Side-chain changes in a minibinder designed against MraZ

The target is the transcriptional regulator MraZ from Coriobacteriaceae, represented by this sequence: MYFNGTYDRNLDAKGRLSLPPAFKKQLEGLVRVLPAPEKEVDALYVFTEDTFKVWVDSVFEAKGGFDPTNRSHRMVKEALYGAATTLEIDSAARISLPEHDRKKAHLDREVTVVGGDDRLVIWDRETYAARQAETEDILADFFD

The starting design is a helical minibinder of 63 residues: GITLEEMYEILEIFAKDPDYYASYLNLKADAEAVIAAHGEDSEEMKELKNIAYEYYKDYVADN

Folding the sequences together gives this model.
């Protein structure tokens, strides 16, 4: 499952995101959407059910794996699954982004959808554009 | 399914309606990209025409 590319989109009056055709082909009717939990990432993540599970597991791999006796691990896993909304892709290839999620990610009507390998990332278009200079610097440093 | 000409007629309707202007922009960009990459007679264009028609059904219900 590979999502790549950047697509400027406009949410409609009902808060629905029209999926780019390239991404729709890789999605199979249901998605999991949640606000990005990382600090200073004002974006929504869109996963399939399978990539969501793999991603949650990977969050704990950096900690030595999920430890069910660790209260913090249990609280984090519960919070990630609880924040995720299962959405259907409708007959017009749209997903209805919950208003609460849009507010938490500071999305206006103009958004940018970015393929992020195992997920789509939905940014406010202006916010995404403003971050690109920093991204270019980070890329240059990384490949130096 | 609808013809390409019918899809462009739908786009003209959406361009004039504030509630559907986002749909116009998205569909127009997709149509241009699909034509450039796959051509007007592609399966991708057939799917896009179906999507445009689904939007049009919303429009009819609203008006």
């Amino acid at each position: 499952m590979y999502f790549n590319g950047t697509y400027d989109r406009n949410l409609d009056a009902k808060g629905r995101l029209s999926l780019p055709p390239a991404f729709k082909k890789q999605l199979e009717g249901l998605v999991r959407v949640l606000p990005a939990p990382e600090k200073e990432v004002d974006a929504l993540y869109v996963f399939t059910e399978d990539t969501f599970k793999v991603w949650v597991d990977s969050v704990f791999e950096a900690k030595g794996g999920f430890d069910p006796t660790n209260r913090s691990h249990r609280m984090v896993k519960e919070a990630l699954y609880g924040a995720a909304t299962t959405l259907e892709i409708d007959s017009a290839a749209r997903i209805s982004l919950p208003e609460h999620d849009r507010k938490k990610a500071h999305l206006d009507r103009e958004v940018t959808v970015v393929g992020g390998d195992d997920r789509l990332v939905i940014w406010d278009r202006e916010t995404y554009a403003a971050r690109q200079a920093e991204t270019e610097d980070i890329l240059a440093d990384f490949f130096d | 399914g609808i013809t390409l000409e019918e899809m462009y007629e739908i786009l003209e309707i959406f361009a004039k309606d504030p509630d559907y202007y986002a749909s116009y922009l998205n569909l127009k960009a997709d149509a241009e990209a699909v034509i450039a990459a796959h051509g007007e007679d592609s399966e991708e264009m057939k799917e896009l025409k179906n999507i445009a028609y689904e939007y049009y059904k919303d429009y009819v219900a609203d008006n």

The site combines strands, loops and a helical stretch of the target. From binder helix 2, A22 rests against target N10 and D12, N26 hydrogen-bonds to the backbone of target N10 and lies against S18, and D30 forms a salt bridge with target R9 while touching P21. From binder helix 3, I51, E54 and Y55 gather around target A92, with E54 hydrogen-bonding to target S91 and Y55 to target S18. Binder E44, E47 and D58 pair with target K25, K24 and the arginines R16 and R94, respectively.

All structures here are computer models, and the effects on binding are predicted from them, not measured. Each candidate is made from the current lead, the best design so far, and compared with it.

1. Where D19E is made, the binder's predicted affinity is essentially preserved. This loop residue only grazes target A13, whether it is aspartate or glutamate. The extra methylene keeps the charge and finds no new partner, and the starting design remains the lead.

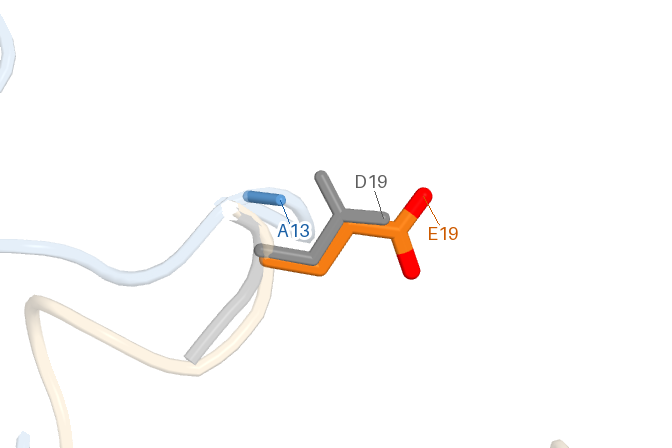
D19E near target A13, with the old side chain in gray, the new one in orange and the target residue in blue. Only one of the repeated predictions is pictured each time, with dashes for its possible hydrogen bonds; the description keeps to bonds found in a majority of the models.

2. With K49L, the binder is predicted to bind the target more tightly. Neither side chain makes a lasting target contact from this position in helix 3, so the contacts do not explain the gain. Leucine may stabilize the helix or its packing within the binder. K49L is carried forward.

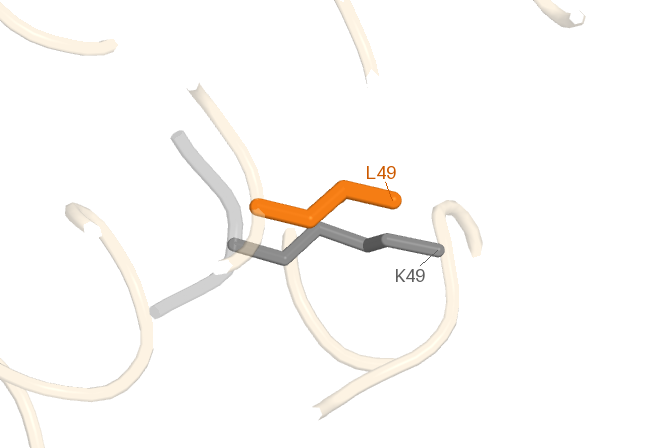
K49L, with no target residue close enough to be drawn.

3. Judged against the current lead, A22I confers greatly diminished binding in the prediction. Alanine in helix 2 fits against target N10 and D12, whereas the isoleucine candidate cannot be placed reliably on the target. The helix probably approaches too closely here to admit a larger, β-branched side chain, and alanine stays.

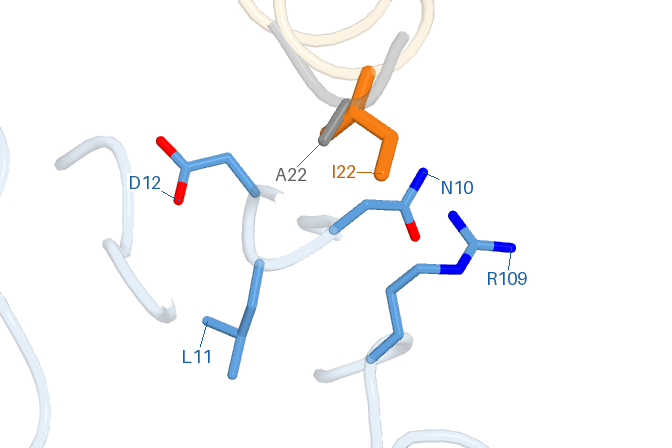
A22I with target N10, L11, D12 and R109.

4. In silico, the Y55M candidate's affinity improves greatly over the current lead. Methionine in helix 3 gives up the tyrosine's hydrogen bond to target S18 but still lies against target A92 and R94, and binder I51 now reaches target A93. A slimmer, flexible side chain may let the helix settle more snugly on this loop, outweighing the lost polar contact. Y55M joins K49L in the lead.

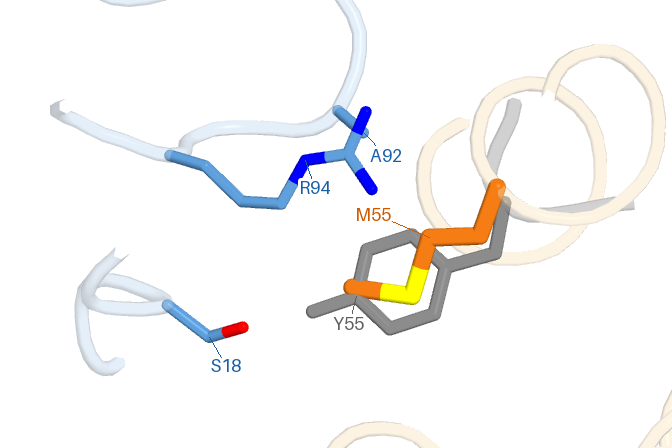
Y55M with target S18, A92 and R94.

5. Next to the current lead, the candidate carrying L25F and I51F is predicted to bind far worse. Beforehand, L25 in helix 2 brushes target N10 and I51 in helix 3 covers target A92 and A93; afterwards, no dependable binding arrangement emerges. The added aromatic bulk may crowd the interface, but the effects of the two rings cannot be separated. Neither is kept.

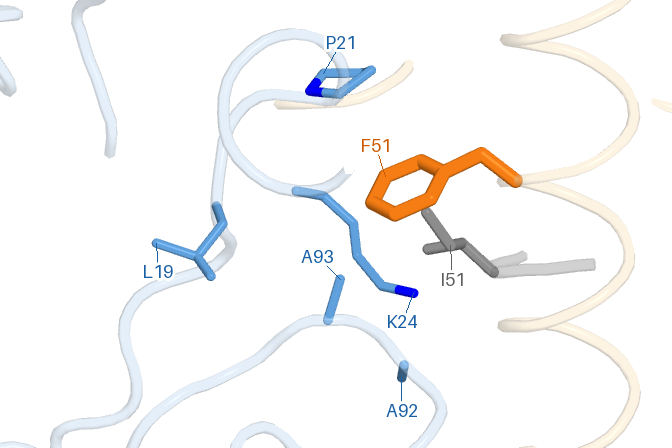
I51F with target L19, P21, K24, A92 and A93.

6. For the candidate with S23V and D30N, both in helix 2, the computed strength of binding shrinks sharply. Position 23 stays at the fringe of target D12. Position 30 still touches target P21, but its salt bridge to target R9 becomes a neutral hydrogen bond, and binder M55 loses contact with target R94. The missing charge is a plausible cause, although this pair alone cannot establish it. Both mutations are dropped.

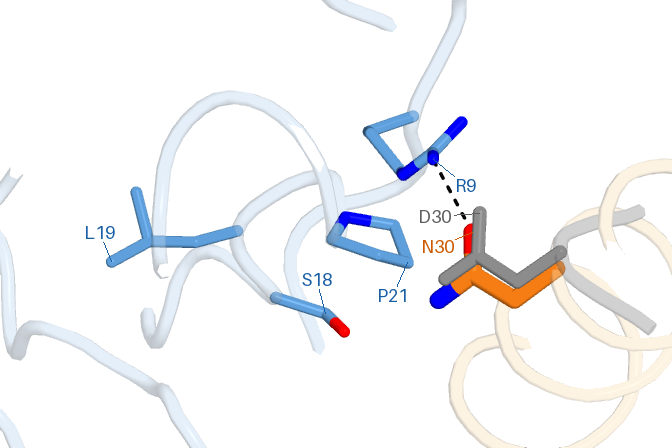
D30N with target R9, S18, L19 and P21.

7. Where H38Y is made, the modelled affinity holds about level. Neither histidine nor tyrosine engages the target consistently from this part of helix 2, which fits an exchange of rings having little effect. The lead retains histidine.

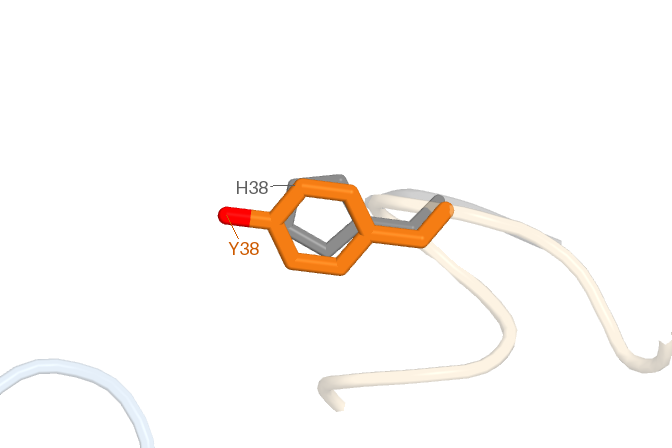
H38Y, with no target residue near enough to appear.

8. With L25Y, the binder appears in the model to bind less tightly. Leucine only skims target N10, while tyrosine lies against target R9 and N10 and hydrogen-bonds to target R125; binder E47 also regains its starting salt bridge with target K24. These added contacts do not explain the decline, though accommodating the ring or stripping water from its hydroxyl may carry a cost. Leucine stays.

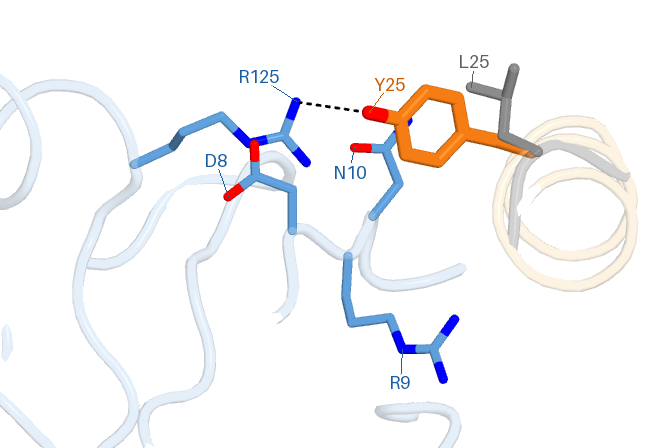
L25Y with target D8, R9, N10 and R125.

9. Judged against the current lead, N26Y confers much weaker predicted binding. The asparagine in helix 2 nestles against target R9 and S18 and hydrogen-bonds to the backbone of target N10. With tyrosine, the binder's placement becomes uncertain. A compact amide suits an exposed strand backbone, and a long, rigid ring probably cannot occupy the same space. The mutation is discarded.

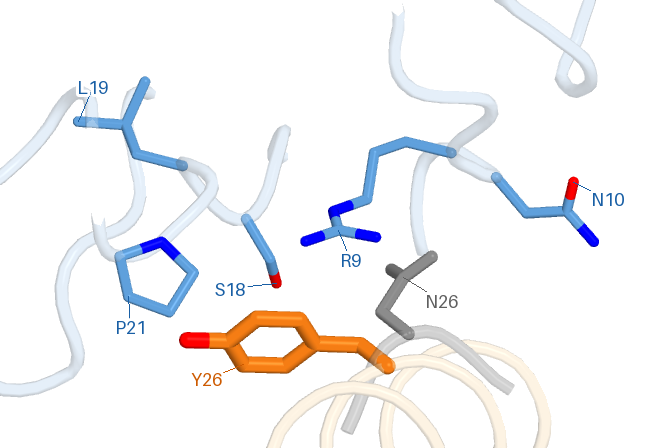
N26Y with target R9, N10, S18, L19 and P21.

10. In silico, the candidate combining A31V and I51V improves in affinity over the current lead. Position 31 in helix 2 has no stable target contact before or after, and V51 meets target A92 and A93 as isoleucine does. Valine might fill space within the binder at 31 or fit the target loop more comfortably at 51, but the contacts cannot assign the gain. Both mutations are carried forward.

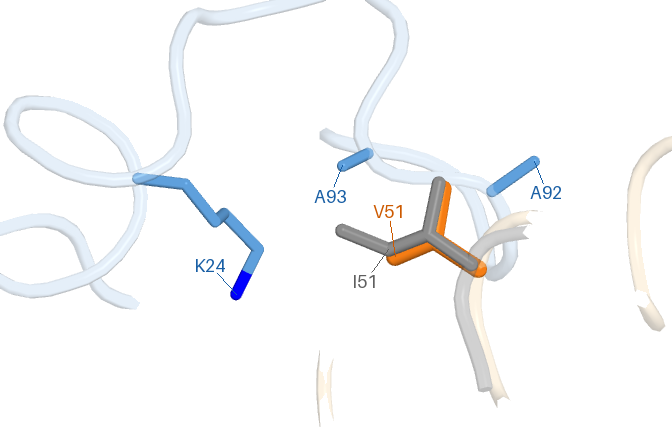
I51V with target K24, A92 and A93.

11. Next to the current lead, the candidate with N26E and E54I is expected to bind far worse. E26 keeps the backbone hydrogen bond to target N10 and also bonds to its side chain, but leaves target S18. In helix 3, I54 still touches target S91 and A92 but cannot hydrogen-bond to the serine. The binder shifts, separating its A22 from target D12 and its M55 from target R94. Either mutation could drive this rearrangement, and neither is kept.

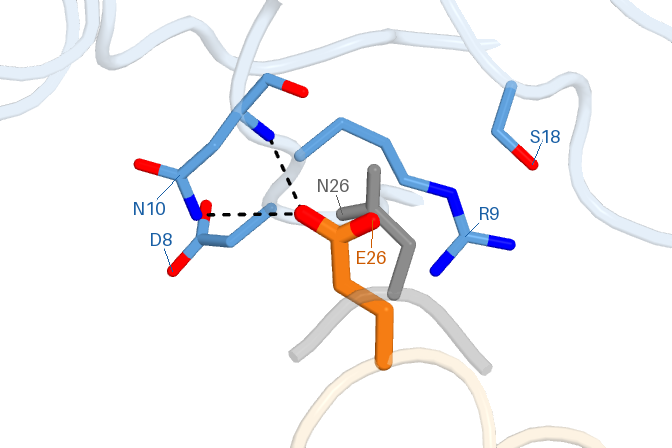
N26E with target D8, R9, N10 and S18.

12. For the D30Q candidate, the predicted strength of binding falls steeply. Glutamine remains against target R9 but loses both the salt bridge and the contact with target P21. New salt bridges, from binder E47 to target K25 and binder D62 to target K14, apparently do not compensate. This suggests that the location of a charge pair matters, and D30 stays.

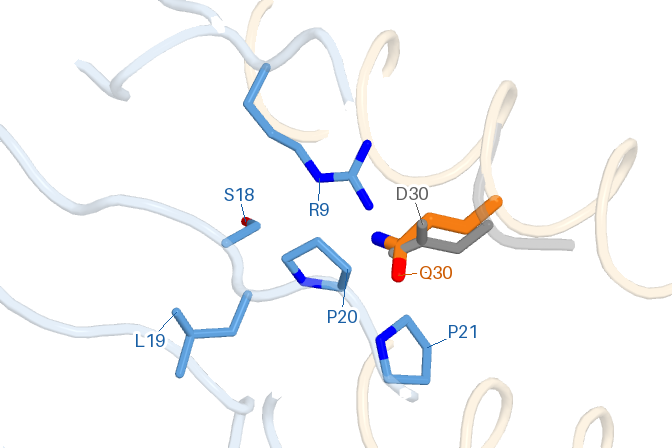
D30Q with target R9, S18, L19, P20 and P21.

13. Where N26Y is made again, now alongside V31 and V51, the computed affinity drops severely. The asparagine's fit against target R9, S18 and the N10 backbone once more gives way to a complex that cannot be modelled with confidence. The valines seem to make no room for the ring, and the lead is unchanged.

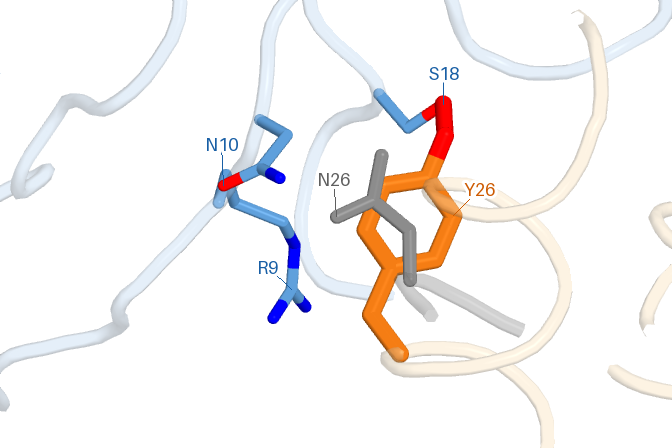
N26Y with target R9, N10 and S18.

14. With E54Q, the binder is predicted to bind about as tightly as before. Glutamine reproduces the hydrogen bond to target S91 and the packing against target S91 and A92. A serine hydroxyl can partner an amide as well as a carboxylate, so the charge appears dispensable here. The lead keeps glutamate.

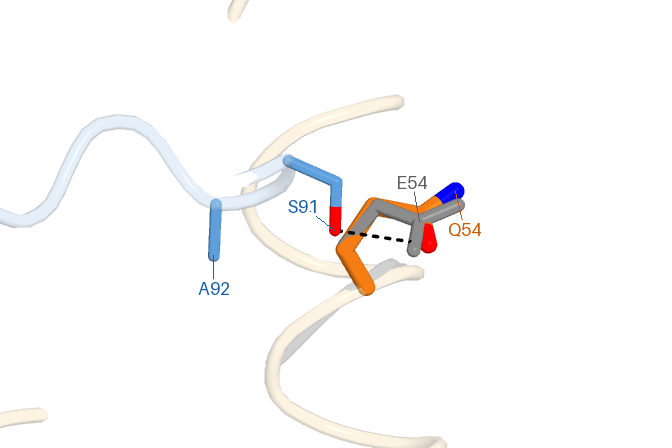
E54Q with target S91 and A92.

15. Judged against the current lead, V51Y confers diminished binding in the model. Tyrosine retains the contacts with target A92 and A93 and extends to target K24, but binder N26 parts from target S18. The larger ring may prop the binder slightly away and disturb the neighboring helix. Valine is retained.

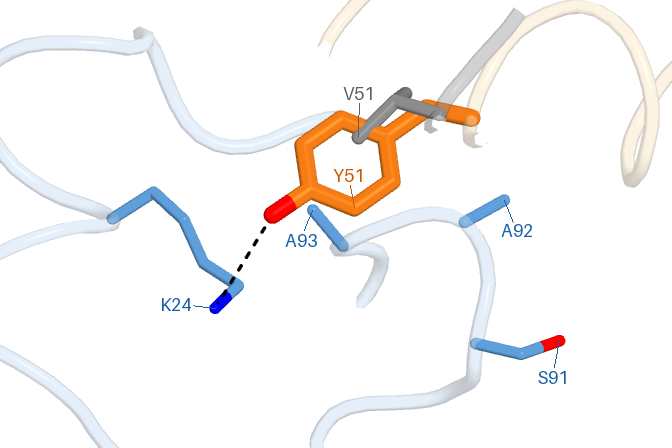
V51Y with target K24, S91, A92 and A93.

16. In silico, the D30N candidate's affinity declines sharply relative to the current lead. As in candidate 6, contact with target P21 survives, the salt bridge to target R9 becomes a hydrogen bond, and binder M55 leaves target R94. Binder N26 gains a hydrogen bond to target S18, without rescuing the result. Because asparagine is nearly the size of aspartate and is the only change, the negative charge is the likely requirement. D30 remains.

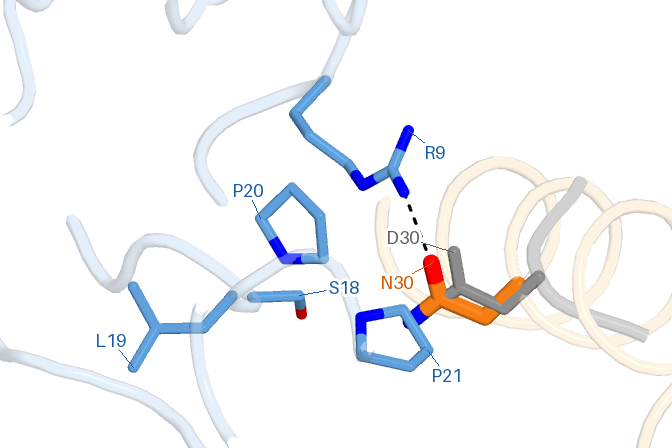
D30N with target R9, S18, L19, P20 and P21.

17. Next to the current lead, the V51Q candidate is predicted to bind worse. Both side chains touch target A92 and A93, so the contacts alone do not account for the loss. Alanine methyl groups offer an amide nothing to replace its hydrogen bonds with water, which may favor the compact, nonpolar valine that the lead keeps.

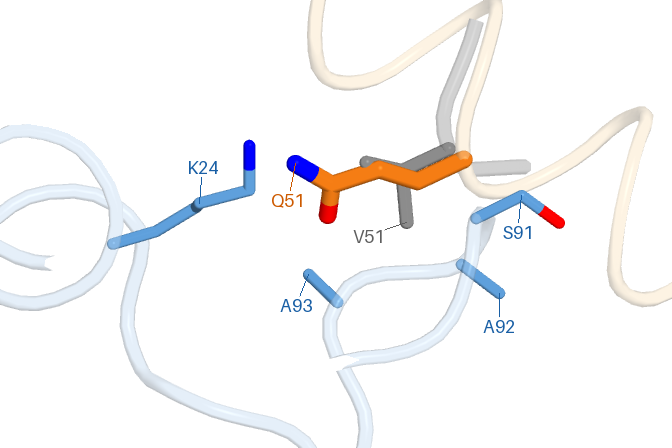
V51Q with target K24, S91, A92 and A93.

18. For the candidate with V51I and M55H, the modelled strength of binding shrinks. Restored I51 still meets target A92 and A93, while H55 keeps the contacts with target A92 and R94 and adds a hydrogen bond to the A92 backbone. The extra bulk at 51, the more rigid and polar ring at 55, or both may be responsible. Neither is adopted.

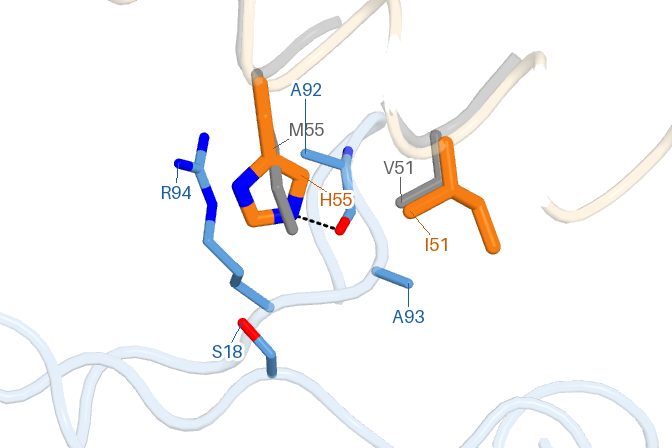
M55H and V51I with target S18, A92, A93 and R94.

19. Where N26W and E54R are made together, the predicted affinity falls far below that of the current lead. The original residues hydrogen-bond to the target's N10 backbone and S91, respectively, whereas the candidate yields no trustworthy complex. Tryptophan may crowd position 26 as tyrosine seems to, but the charge reversal at 54 could also contribute. Both are discarded.

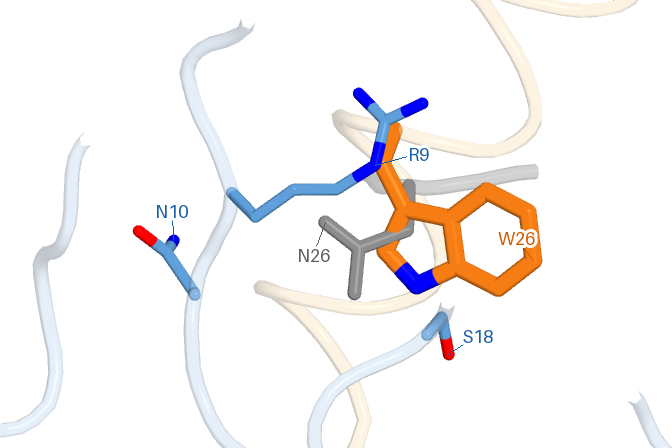
N26W with target R9, N10 and S18.

The best design overall is candidate 10, which carries A31V, K49L, I51V and Y55M. It is predicted to bind far better than the starting design, and its interface is modelled with confidence. Its sequence is: GITLEEMYEILEIFAKDPDYYASYLNLKADVEAVIAAHGEDSEEMKELLNVAYEMYKDYVADN

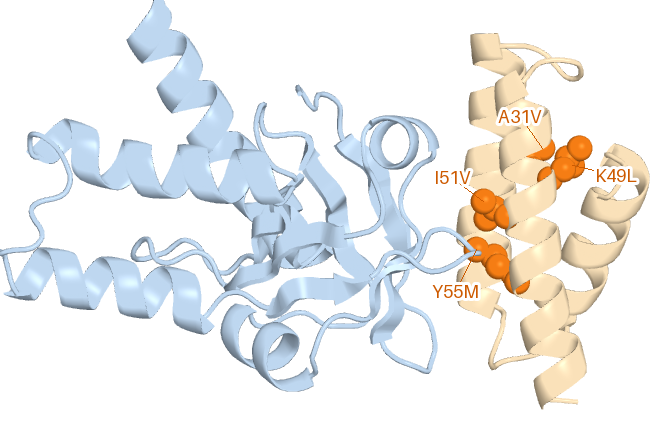
The final complex, with the target in pale blue, the binder in pale orange and the side chains that differ from the start as orange spheres.

Against this target, the predictions favor short, closely matched side chains on binder helix 2: alanine at 22 against target N10 and D12, asparagine at 26 to meet the target N10 backbone, and aspartate at 30 to pair with target R9 beside P21, which binder V34 also touches. On helix 3 they favor modest nonpolar side chains, with valine at 51 over target A92 and A93 and methionine at 55 against target A92 and R94. At 54, either glutamate or glutamine serves as a hydrogen-bond partner for target S91. Binder E44 and D58 complement target K25 and target R16 and R94, respectively, although no mutation tests them. Away from the interface, leucine at 49 is favored, while valine at 31 is supported only in combination with V51.

The predictions disfavor added bulk at binder positions 22 and 26, a neutral amide at 30, tyrosine at 25, and tyrosine or glutamine at 51. They tend to reward a close fit and an intact charge pair with target R9 more than additional contacts.